Side-chain edits in a nanobody against a Mammaliicoccus HTH domain-containing protein

The target is an HTH domain-containing protein from Mammaliicoccus: METRDLNIVKILYQHQHEYMNSDAIAKLLGLSSKTIRSHIKIINEASNEYGFTILIKKSKGYQLQIMDEGLFNYFLNERFLKDENLNFNNQDSRIRYIMKKIIAG

The starting nanobody, numbered sequentially along its chain, is: DVQLVESGGGLVQPGGSLRLSCAASESNIFLYDWAWYRQGPGEQRELVAVISWYGSTKYADSVKGRFTISRDNAKNMVYLLMSNLRPEDTAVYYCNRVNGEPWGQGTQVTVSS

Structure prediction before any mutation:
Amino acid sequence: METRDLNIVKILYQHQHEYMNSDAIAKLLGLSSKTIRSHIKIINEASNEYGFTILIKKSKGYQLQIMDEGLFNYFLNERFLKDENLNFNNQDSRIRYIMKKIIAG
Amino acid sequence: DVQLVESGGGLVQPGGSLRLSCAASESNIFLYDWAWYRQGPGEQRELVAVISWYGSTKYADSVKGRFTISRDNAKNMVYLLMSNLRPEDTAVYYCNRVNGEPWGQGTQVTVSS
């Protein structure tokens, strides 16, 4: 799923209690409404594997629906915030702080 | 041309609390994961806390249970609530998108015993 598709999913998830039309989504992403409609079609072809679907209501637009919370949470963790992409410095900072206090003192 | 303004730092005694704020002008913070970092004197900038675009949080072991990161997408604000502060928490604190640039000026936190 490319970045453009992920941003569409983010917008729909943040507005999951309402329908959003393609013009509104397009404005937020700086894209055309035609591009939004075509990419939503592609997203929906695979959305069940990720535990969601995008409901389409012709006069109202699009709404994200979570079908399987376990699959959807796995999708979020694999795509957005993985531990391997974060570099937490746990004990090293505390040791350096203590050593500086000793040297300065 | 994103501008980041950190605020809320100051001088506190050990055990004290502070709430840091991060204002991001012209950034749609709702699309991004946000983080707080800190840098002590002569040290490298280190990651302290992360909040995903969907609200999930992660913390450095040294601050778990004491610090809370949060976000307000409507106000384009990211926060760090710091409790039970220790002298080793003394640093300049910065906010940014995860892997983001450029950096703001930061806000100084000094915990003095």
């Amino acid at each position: 799923m490319e970045t453009r598709d992920l941003n569409i999913v983010k917008i729909l998830y943040q507005h999951q209690h309402e329908y959003m039309n393609s013009d509104a989504i397009a404005k937020l992403l700086g894209l055309s409404s035609k591009t939004i409609r075509s990419h939503i079609k592609i997203i929906n072809e695979a959305s069940n594997e990720y535990g969601f679907t995008i409901l389409i209501k012709k006069s109202k637009g699009y709404q994200l629906q979570i079908m399987d919370e376990g699959l959807f949470n796995y999708f979020l963790n694999e795509r957005f915030l993985k531990d391997e992409n974060l570099n937490f410095n746990n004990q090293d900072s505390r040791i350096r702080y203590i050593m500086k206090k000793i040297i300065a003192g | 041309d994103v501008q980041l303004v950190e605020s809320g730092g100051g001088l506190v005694q050990p055990g004290g609390s502070l709430r840091l704020s991060c204002a991001a002008s012209e950034s749609n913070i709702f699309l991004y994961d946000w983080a707080w970092y800190r840098q002590g004197p002569g040290e490298q900038r280190e990651l302290v806390a992360v909040i995903s675009w969907y609200g999930s949080t992660k913390y450095a072991d040294s601050v778990k249970g004491r610090f809370t990161i949060s976000r307000d997408n409507a106000k384009n604000m990211v926060y760090l609530l710091m409790s039970n502060l220790r002298p080793e928490d003394t640093a300049v604190y910065y906010c940014n998108r995860v892997n983001g640039e450029p950096w703001g000026q930061g806000t100084q936190v000094t915990v003095s015993s």

All structures and effects on binding described here are computed predictions, not measurements.

The edit L31A may render the binder far less potent than the parent sequence, which at this point is the starting design. L31, in CDR1, rests against target L29 and makes a backbone hydrogen bond to target K10. The variant has no reliably modelled binding position. Alanine retains the backbone groups, so the likelier cause is the loss of leucine's nonpolar bulk.

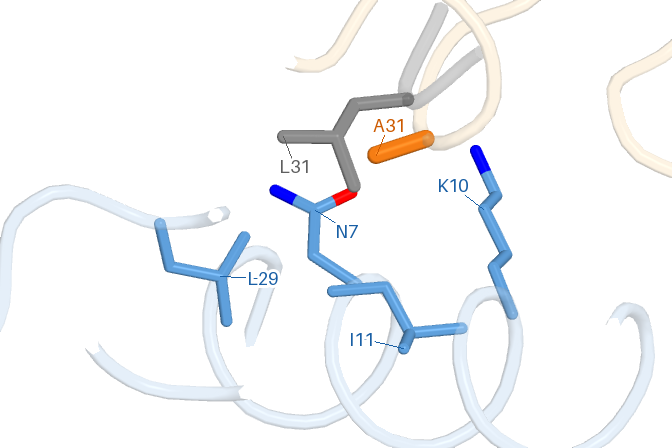
L31A near target N7, K10, I11 and L29, with the old side chain gray, the new one orange and target residues blue. Here and below, any dashes link polar atoms that lie close in one sampled model; the text counts only contacts that most of the models share.

Against the target, the D33S form is predicted to perform worse than the parent sequence. D33, also in CDR1, only grazes target F80 and L81, yet the serine variant cannot be docked with confidence. Such faint contacts do not explain the loss.

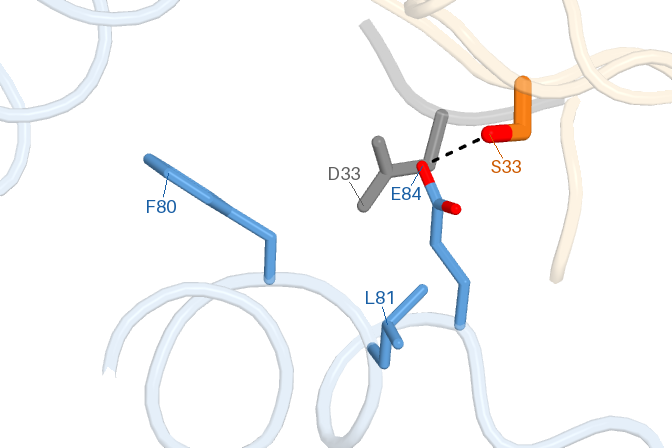
D33S with target F80, L81 and E84.

After V50D, the predicted affinity is lower. V50, in CDR2, lies against target L81 and L86, and the variant's placement is uncertain. A carboxylate between leucines would give up water without gaining a polar partner, which probably accounts for the penalty.

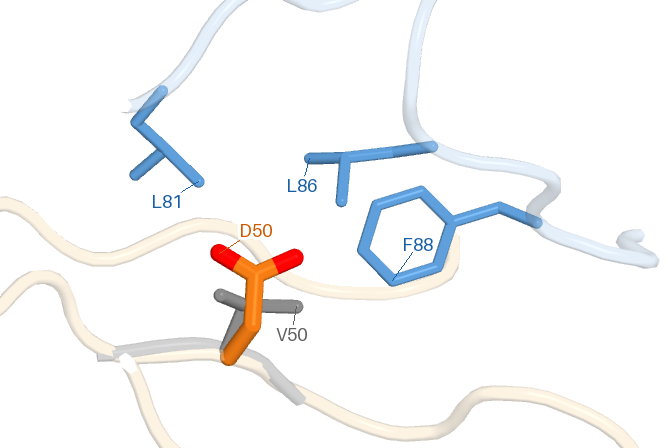
V50D laid onto the parent pose, with target L81, L86 and F88.

Within the binder, the D33Y change greatly decreases the computed affinity. The light contact with target F80 and L81 gives way to an unresolved complex. Since both a small and a large replacement fare poorly, the aspartate may help to shape the binder's own loop.

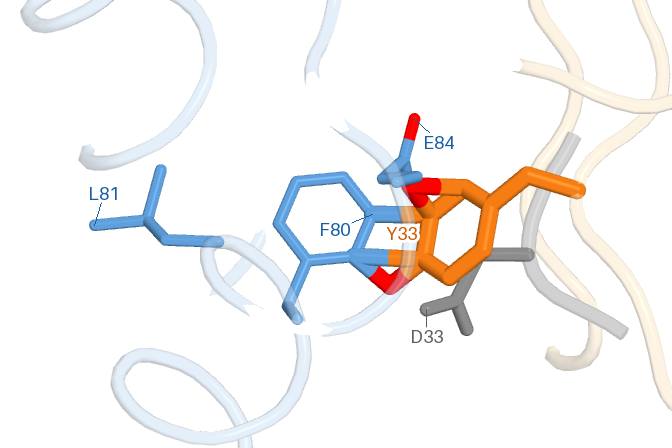
D33Y with target F80, L81 and E84.

Together, F30K, L31I and K58M may render the binder much less potent. In the parent sequence, F30 of CDR1 meets target I11, Q14 and L28, next to L31 on target L29. K58 of CDR2 forms a salt bridge with target D83 and leans on F88. The edits put a charge on a largely nonpolar patch, reshape the leucine and remove the salt bridge. No dependable pose emerges, and their effects cannot be separated.

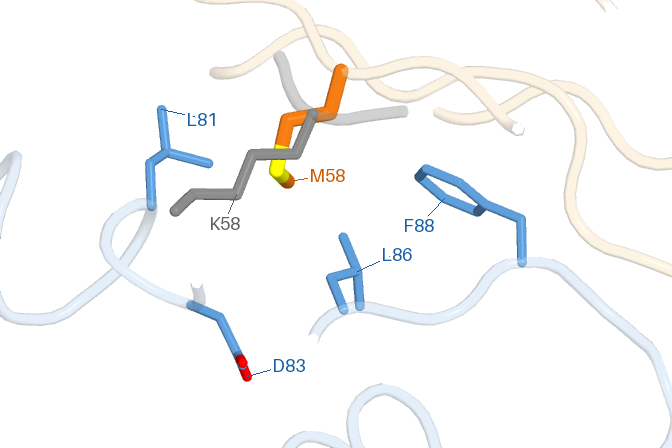
K58M with target L81, D83, L86 and F88.

The form carrying S52V, W53E and V98Y is expected to perform far worse than the parent sequence. Binder S52 touches target L81, and V98 in CDR3 brushes L86. W53, in CDR2, spreads across target K10, Y13, Q14, L76 and F80. Trading that broad ring for a carboxylate is a plausible reason why the variant finds no clear position, though the other edits may contribute.

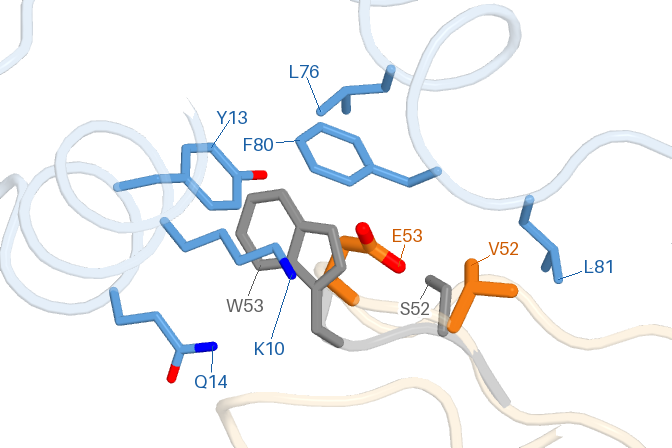
W53E and S52V laid onto the parent pose, with target K10, Y13, Q14, L76, F80 and L81.

After Y54E, the modelled affinity is much lower. Y54, in CDR2, nestles against target Y13, L76 and F80, whereas the glutamate variant yields no trustworthy complex. This aromatic and aliphatic surface appears to be a poor setting for a negative charge.

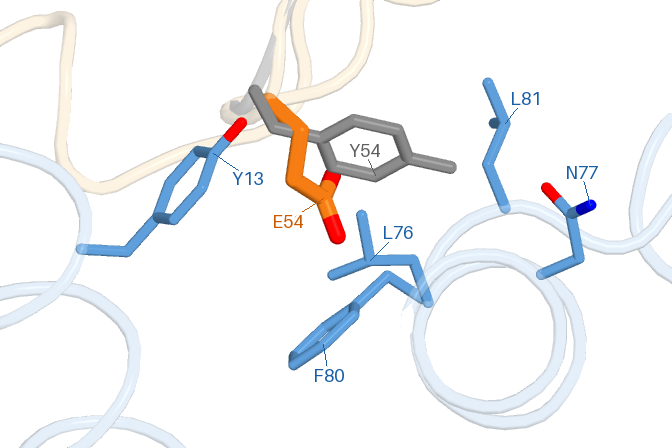
Y54E laid onto the parent pose, with target Y13, L76, N77, F80 and L81.

The F30V change decreases the binder's predicted affinity. The phenylalanine spans target I11, Q14 and L28, and with valine the binding position is in doubt. Valine is also hydrophobic, so reach and ring shape seem to matter here.

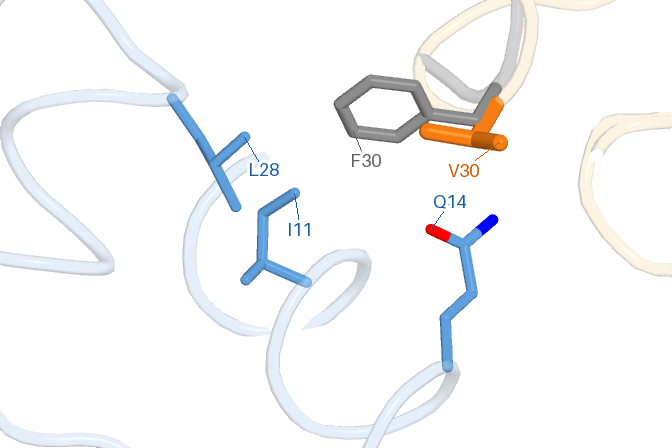
F30V with target I11, Q14 and L28.

W53T may leave the binder far less potent than the parent sequence. Threonine is too small to cover the tryptophan's footprint on target K10, Y13, Q14, L76 and F80, and no convincing pose remains. Made alone, this edit supports the view that W53 anchors the interface.

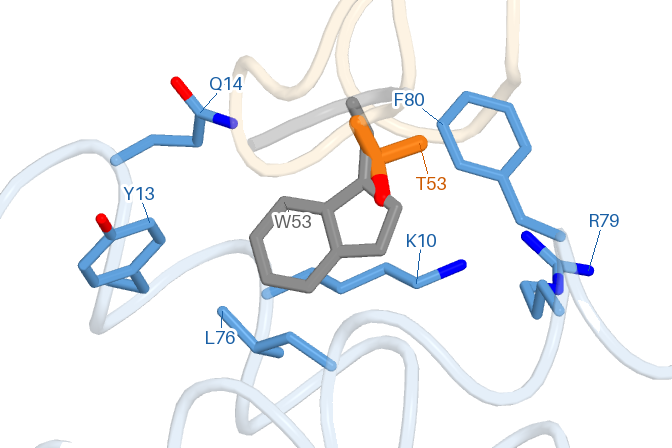
W53T with target K10, Y13, Q14, L76, R79 and F80.

The Y54V form is predicted to perform about on a par with the parent sequence, which is retained. Valine keeps the contact with target Y13 and exchanges L76 and F80 for N77. As the pose shifts, binder V50 and S52 take over from W53 on target F80, binder S56 hydrogen-bonds to N77, and F30 loses its backbone bond to Q14. Gains seem to offset losses, so position 54 can accept a smaller nonpolar residue.

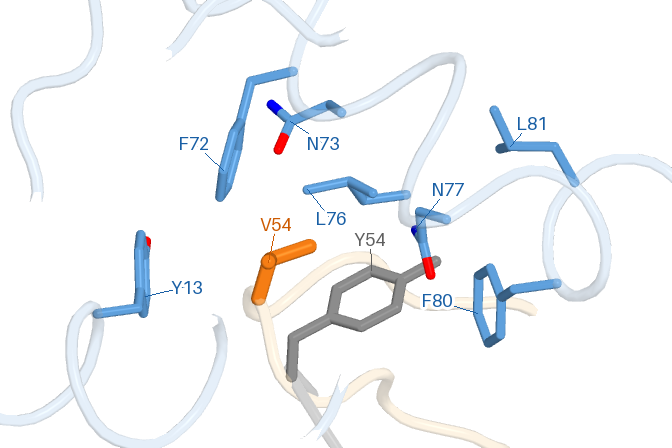
Y54V with target Y13, F72, N73, L76, N77, F80 and L81.

After S52R, the predicted affinity is higher, and this variant becomes the parent sequence. Serine merely rests on target L81, but arginine hydrogen-bonds to the L81 backbone and forms a salt bridge with D83. Its long, positively charged side chain seems well suited to a loop offering both a backbone acceptor and an acid. In the shifted pose, binder K58 gains contact with target D83 and L86, and binder V98 with L81, while Y54 leaves F80.

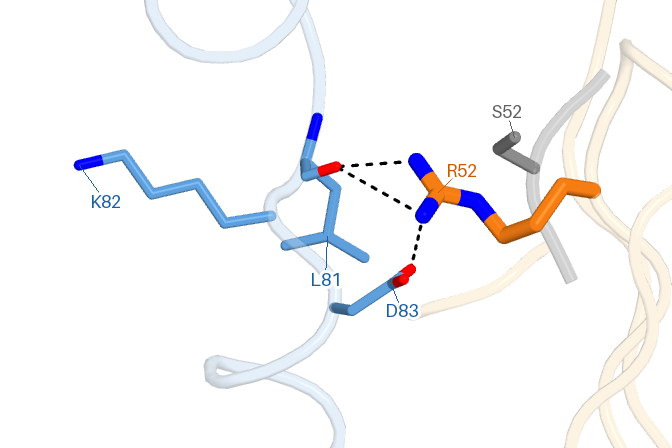
S52R with target L81, K82 and D83.

Combining V50Y, R52V and W53V sharply decreases the expected affinity. Tyrosine may crowd target L86, where V50 sits, while the new valines can reproduce neither the arginine's bonds to L81 and D83 nor the tryptophan's broad coverage. Any of these could explain why the variant lacks a well-defined pose.

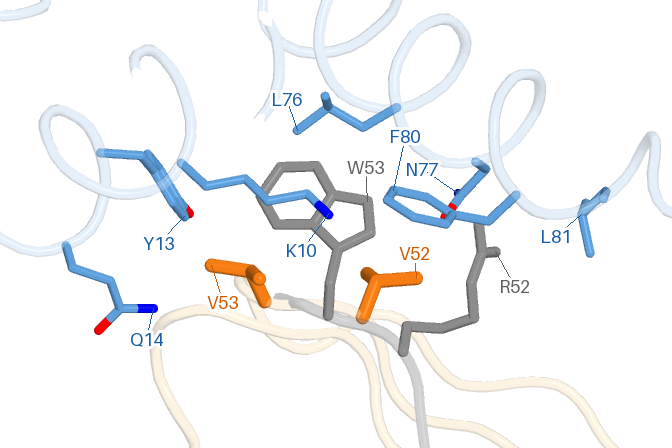
W53V and R52V with target K10, Y13, Q14, L76, N77, F80 and L81.

F30Y may leave the binder about as potent as the parent sequence, and it is not adopted at this step. Tyrosine preserves the contacts with target I11 and L28 and the backbone bond to Q14, and adds a hydrogen bond to the L28 backbone. The extra bond brings no evident benefit, perhaps because it only replaces bonds to water.

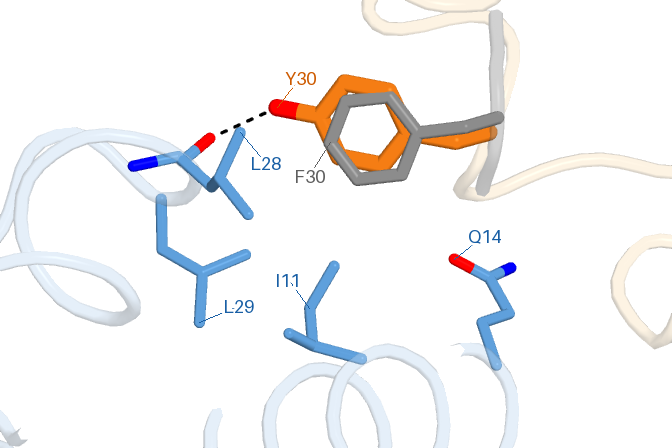
F30Y with target I11, Q14, L28 and L29.

The form with R52L, W53F and K58E is computed to perform far worse than the parent sequence. Both R52 and K58 pair with target D83, so the edits remove those salt bridges and bring a like charge near the acid. They also shrink the ring lying on target Y13, L76 and F80. The complex is unresolved, and the cost of W53F alone remains unknown.

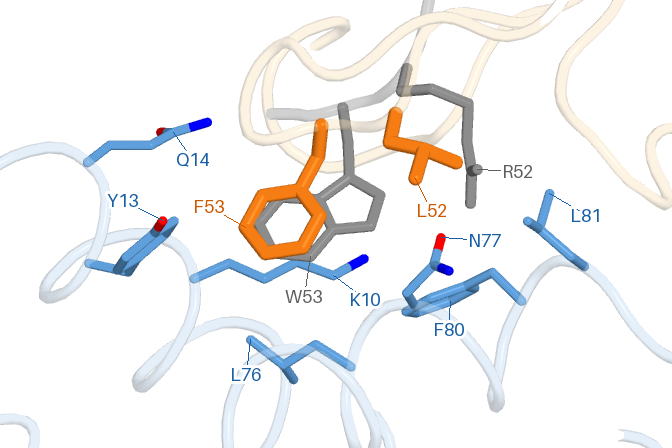
W53F and R52L with target K10, Y13, Q14, L76, N77, F80 and L81.

After L31I, D33F and Y54G, the predicted affinity is far lower. In the current parent sequence, L31 lies by target N7 and K10, D33 skims L81, and Y54 touches Y13. The variant cannot be placed reliably. Altered branching at 31, added bulk at 33 and the missing side chain at 54 could each be responsible.

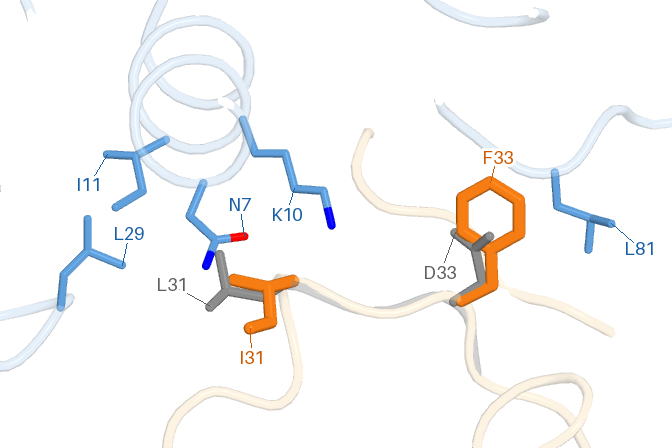
L31I and D33F laid onto the parent pose, with target N7, K10, I11, L29 and L81.

Jointly, N28P, Y32D and Y54W increase the binder's modelled affinity, and all three enter the parent sequence. Binder position 28 only skirts target L28 before and after, and position 32 has no consistent partner in either form. W54 reaches target L76 and F80 as well as Y13, although F30 loses its backbone bond to Q14 and V98 withdraws from L81. The larger ring is the most visible source of the gain, but the CDR1 edits might act through loop shape, so credit cannot be assigned.

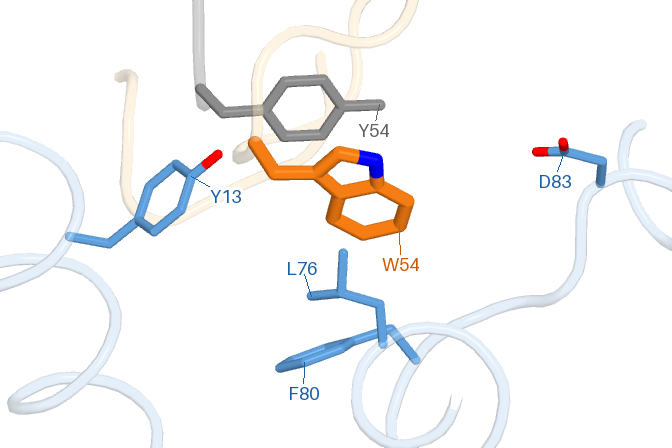
Y54W with target Y13, L76, F80 and D83.

R52S, W54F and E101D together may make the binder far less potent. Serine touches target F80 instead of bonding to L81 and D83. Phenylalanine still meets Y13, L76 and F80 and adds N77, while position 101 has no lasting target contact either way. The pose shifts, parting binder K58 from D83 and W53 from F80. Binder V50 and K58 move onto F80, and N99 bonds to target N85, but these gains apparently cannot offset the losses, notably the salt bridges to D83.

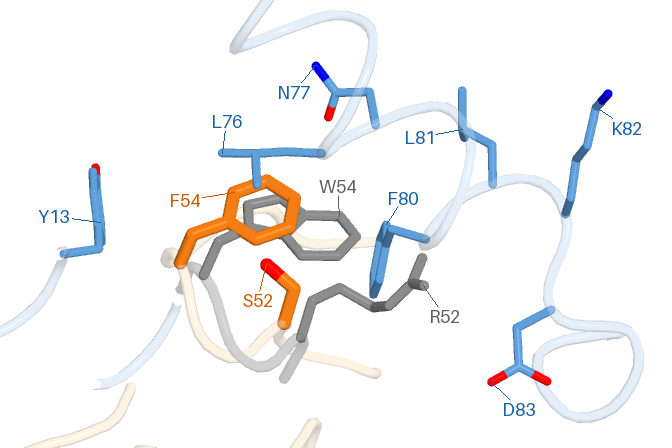
W54F and R52S with target Y13, L76, N77, F80, L81, K82 and D83.

Made in the current background, the F30Y form is predicted to perform better than the parent sequence, and it takes its place. Both rings lie against target I11 and Q14, so the contacts do not explain the gain. The same edit was neutral before N28P, Y32D and Y54W, suggesting that its value depends on the surrounding residues.

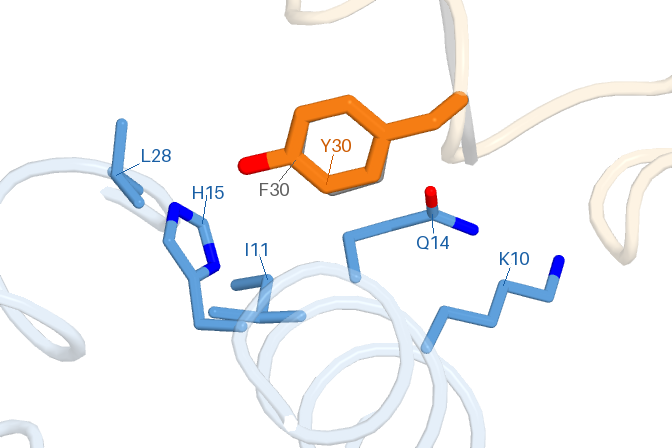
F30Y with target K10, I11, Q14, H15 and L28.

After R52L, W54D and N99Q, the computed affinity is much lower, and the parent sequence stands. Leucine cannot make the arginine's bonds to target L81 and D83, and aspartate brings charge to the Y13, L76 and F80 surface. Binder N99 has only a glancing contact with L81. No credible pose results, probably because of the edits at 52 and 54, though neither is isolated.

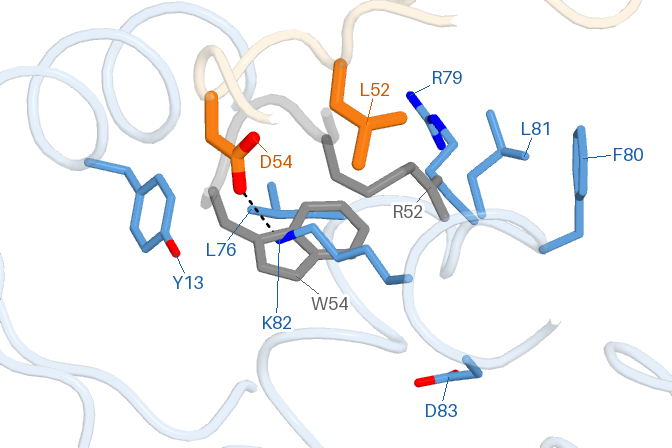
R52L and W54D with target Y13, L76, R79, F80, L81, K82 and D83.

The best design overall carries N28P, F30Y, Y32D, S52R and Y54W. It is predicted to bind far better than the starting design, with moderate confidence in its modelled interface.

Its sequence is: DVQLVESGGGLVQPGGSLRLSCAASESPIYLDDWAWYRQGPGEQRELVAVIRWWGSTKYADSVKGRFTISRDNAKNMVYLLMSNLRPEDTAVYYCNRVNGEPWGQGTQVTVSS

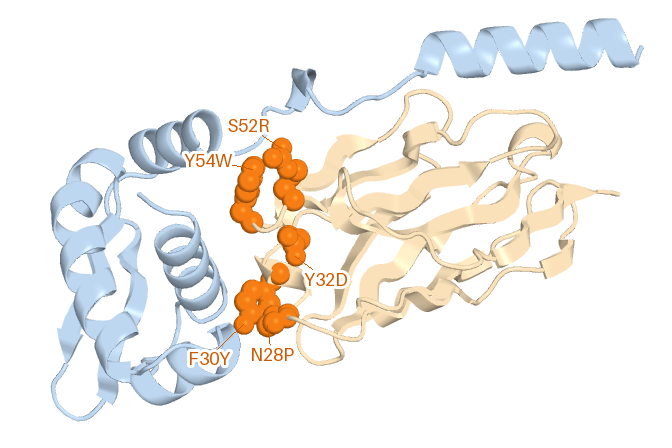
The final complex, with the target pale blue, the binder pale orange and side chains that differ from the start as orange spheres.

On this target, the predictions favor broad nonpolar side chains over the helical surface and positive charge beside the loop bearing D83. Binder position 53 calls for tryptophan against target K10, Y13, L76 and F80. Position 54 needs a nonpolar or aromatic residue by Y13, with tryptophan in the best design. An aromatic ring at 30 suits target I11 and Q14, and leucine at 31 suits N7 and K10. Binder R52 and K58 pair with target D83, while L47, V50 and A60 cover the L86 and F88 patch. At the framework edge, binder E43, E46 and N73 make untested polar contacts with target K100, S93 and Q14, respectively.

The predictions disfavor acidic residues at binder positions 50 and 54, small side chains at 30, 31 and 53, and combinations that remove the salt bridges to target D83. They also favor keeping binder D33, even though it makes little contact with the target.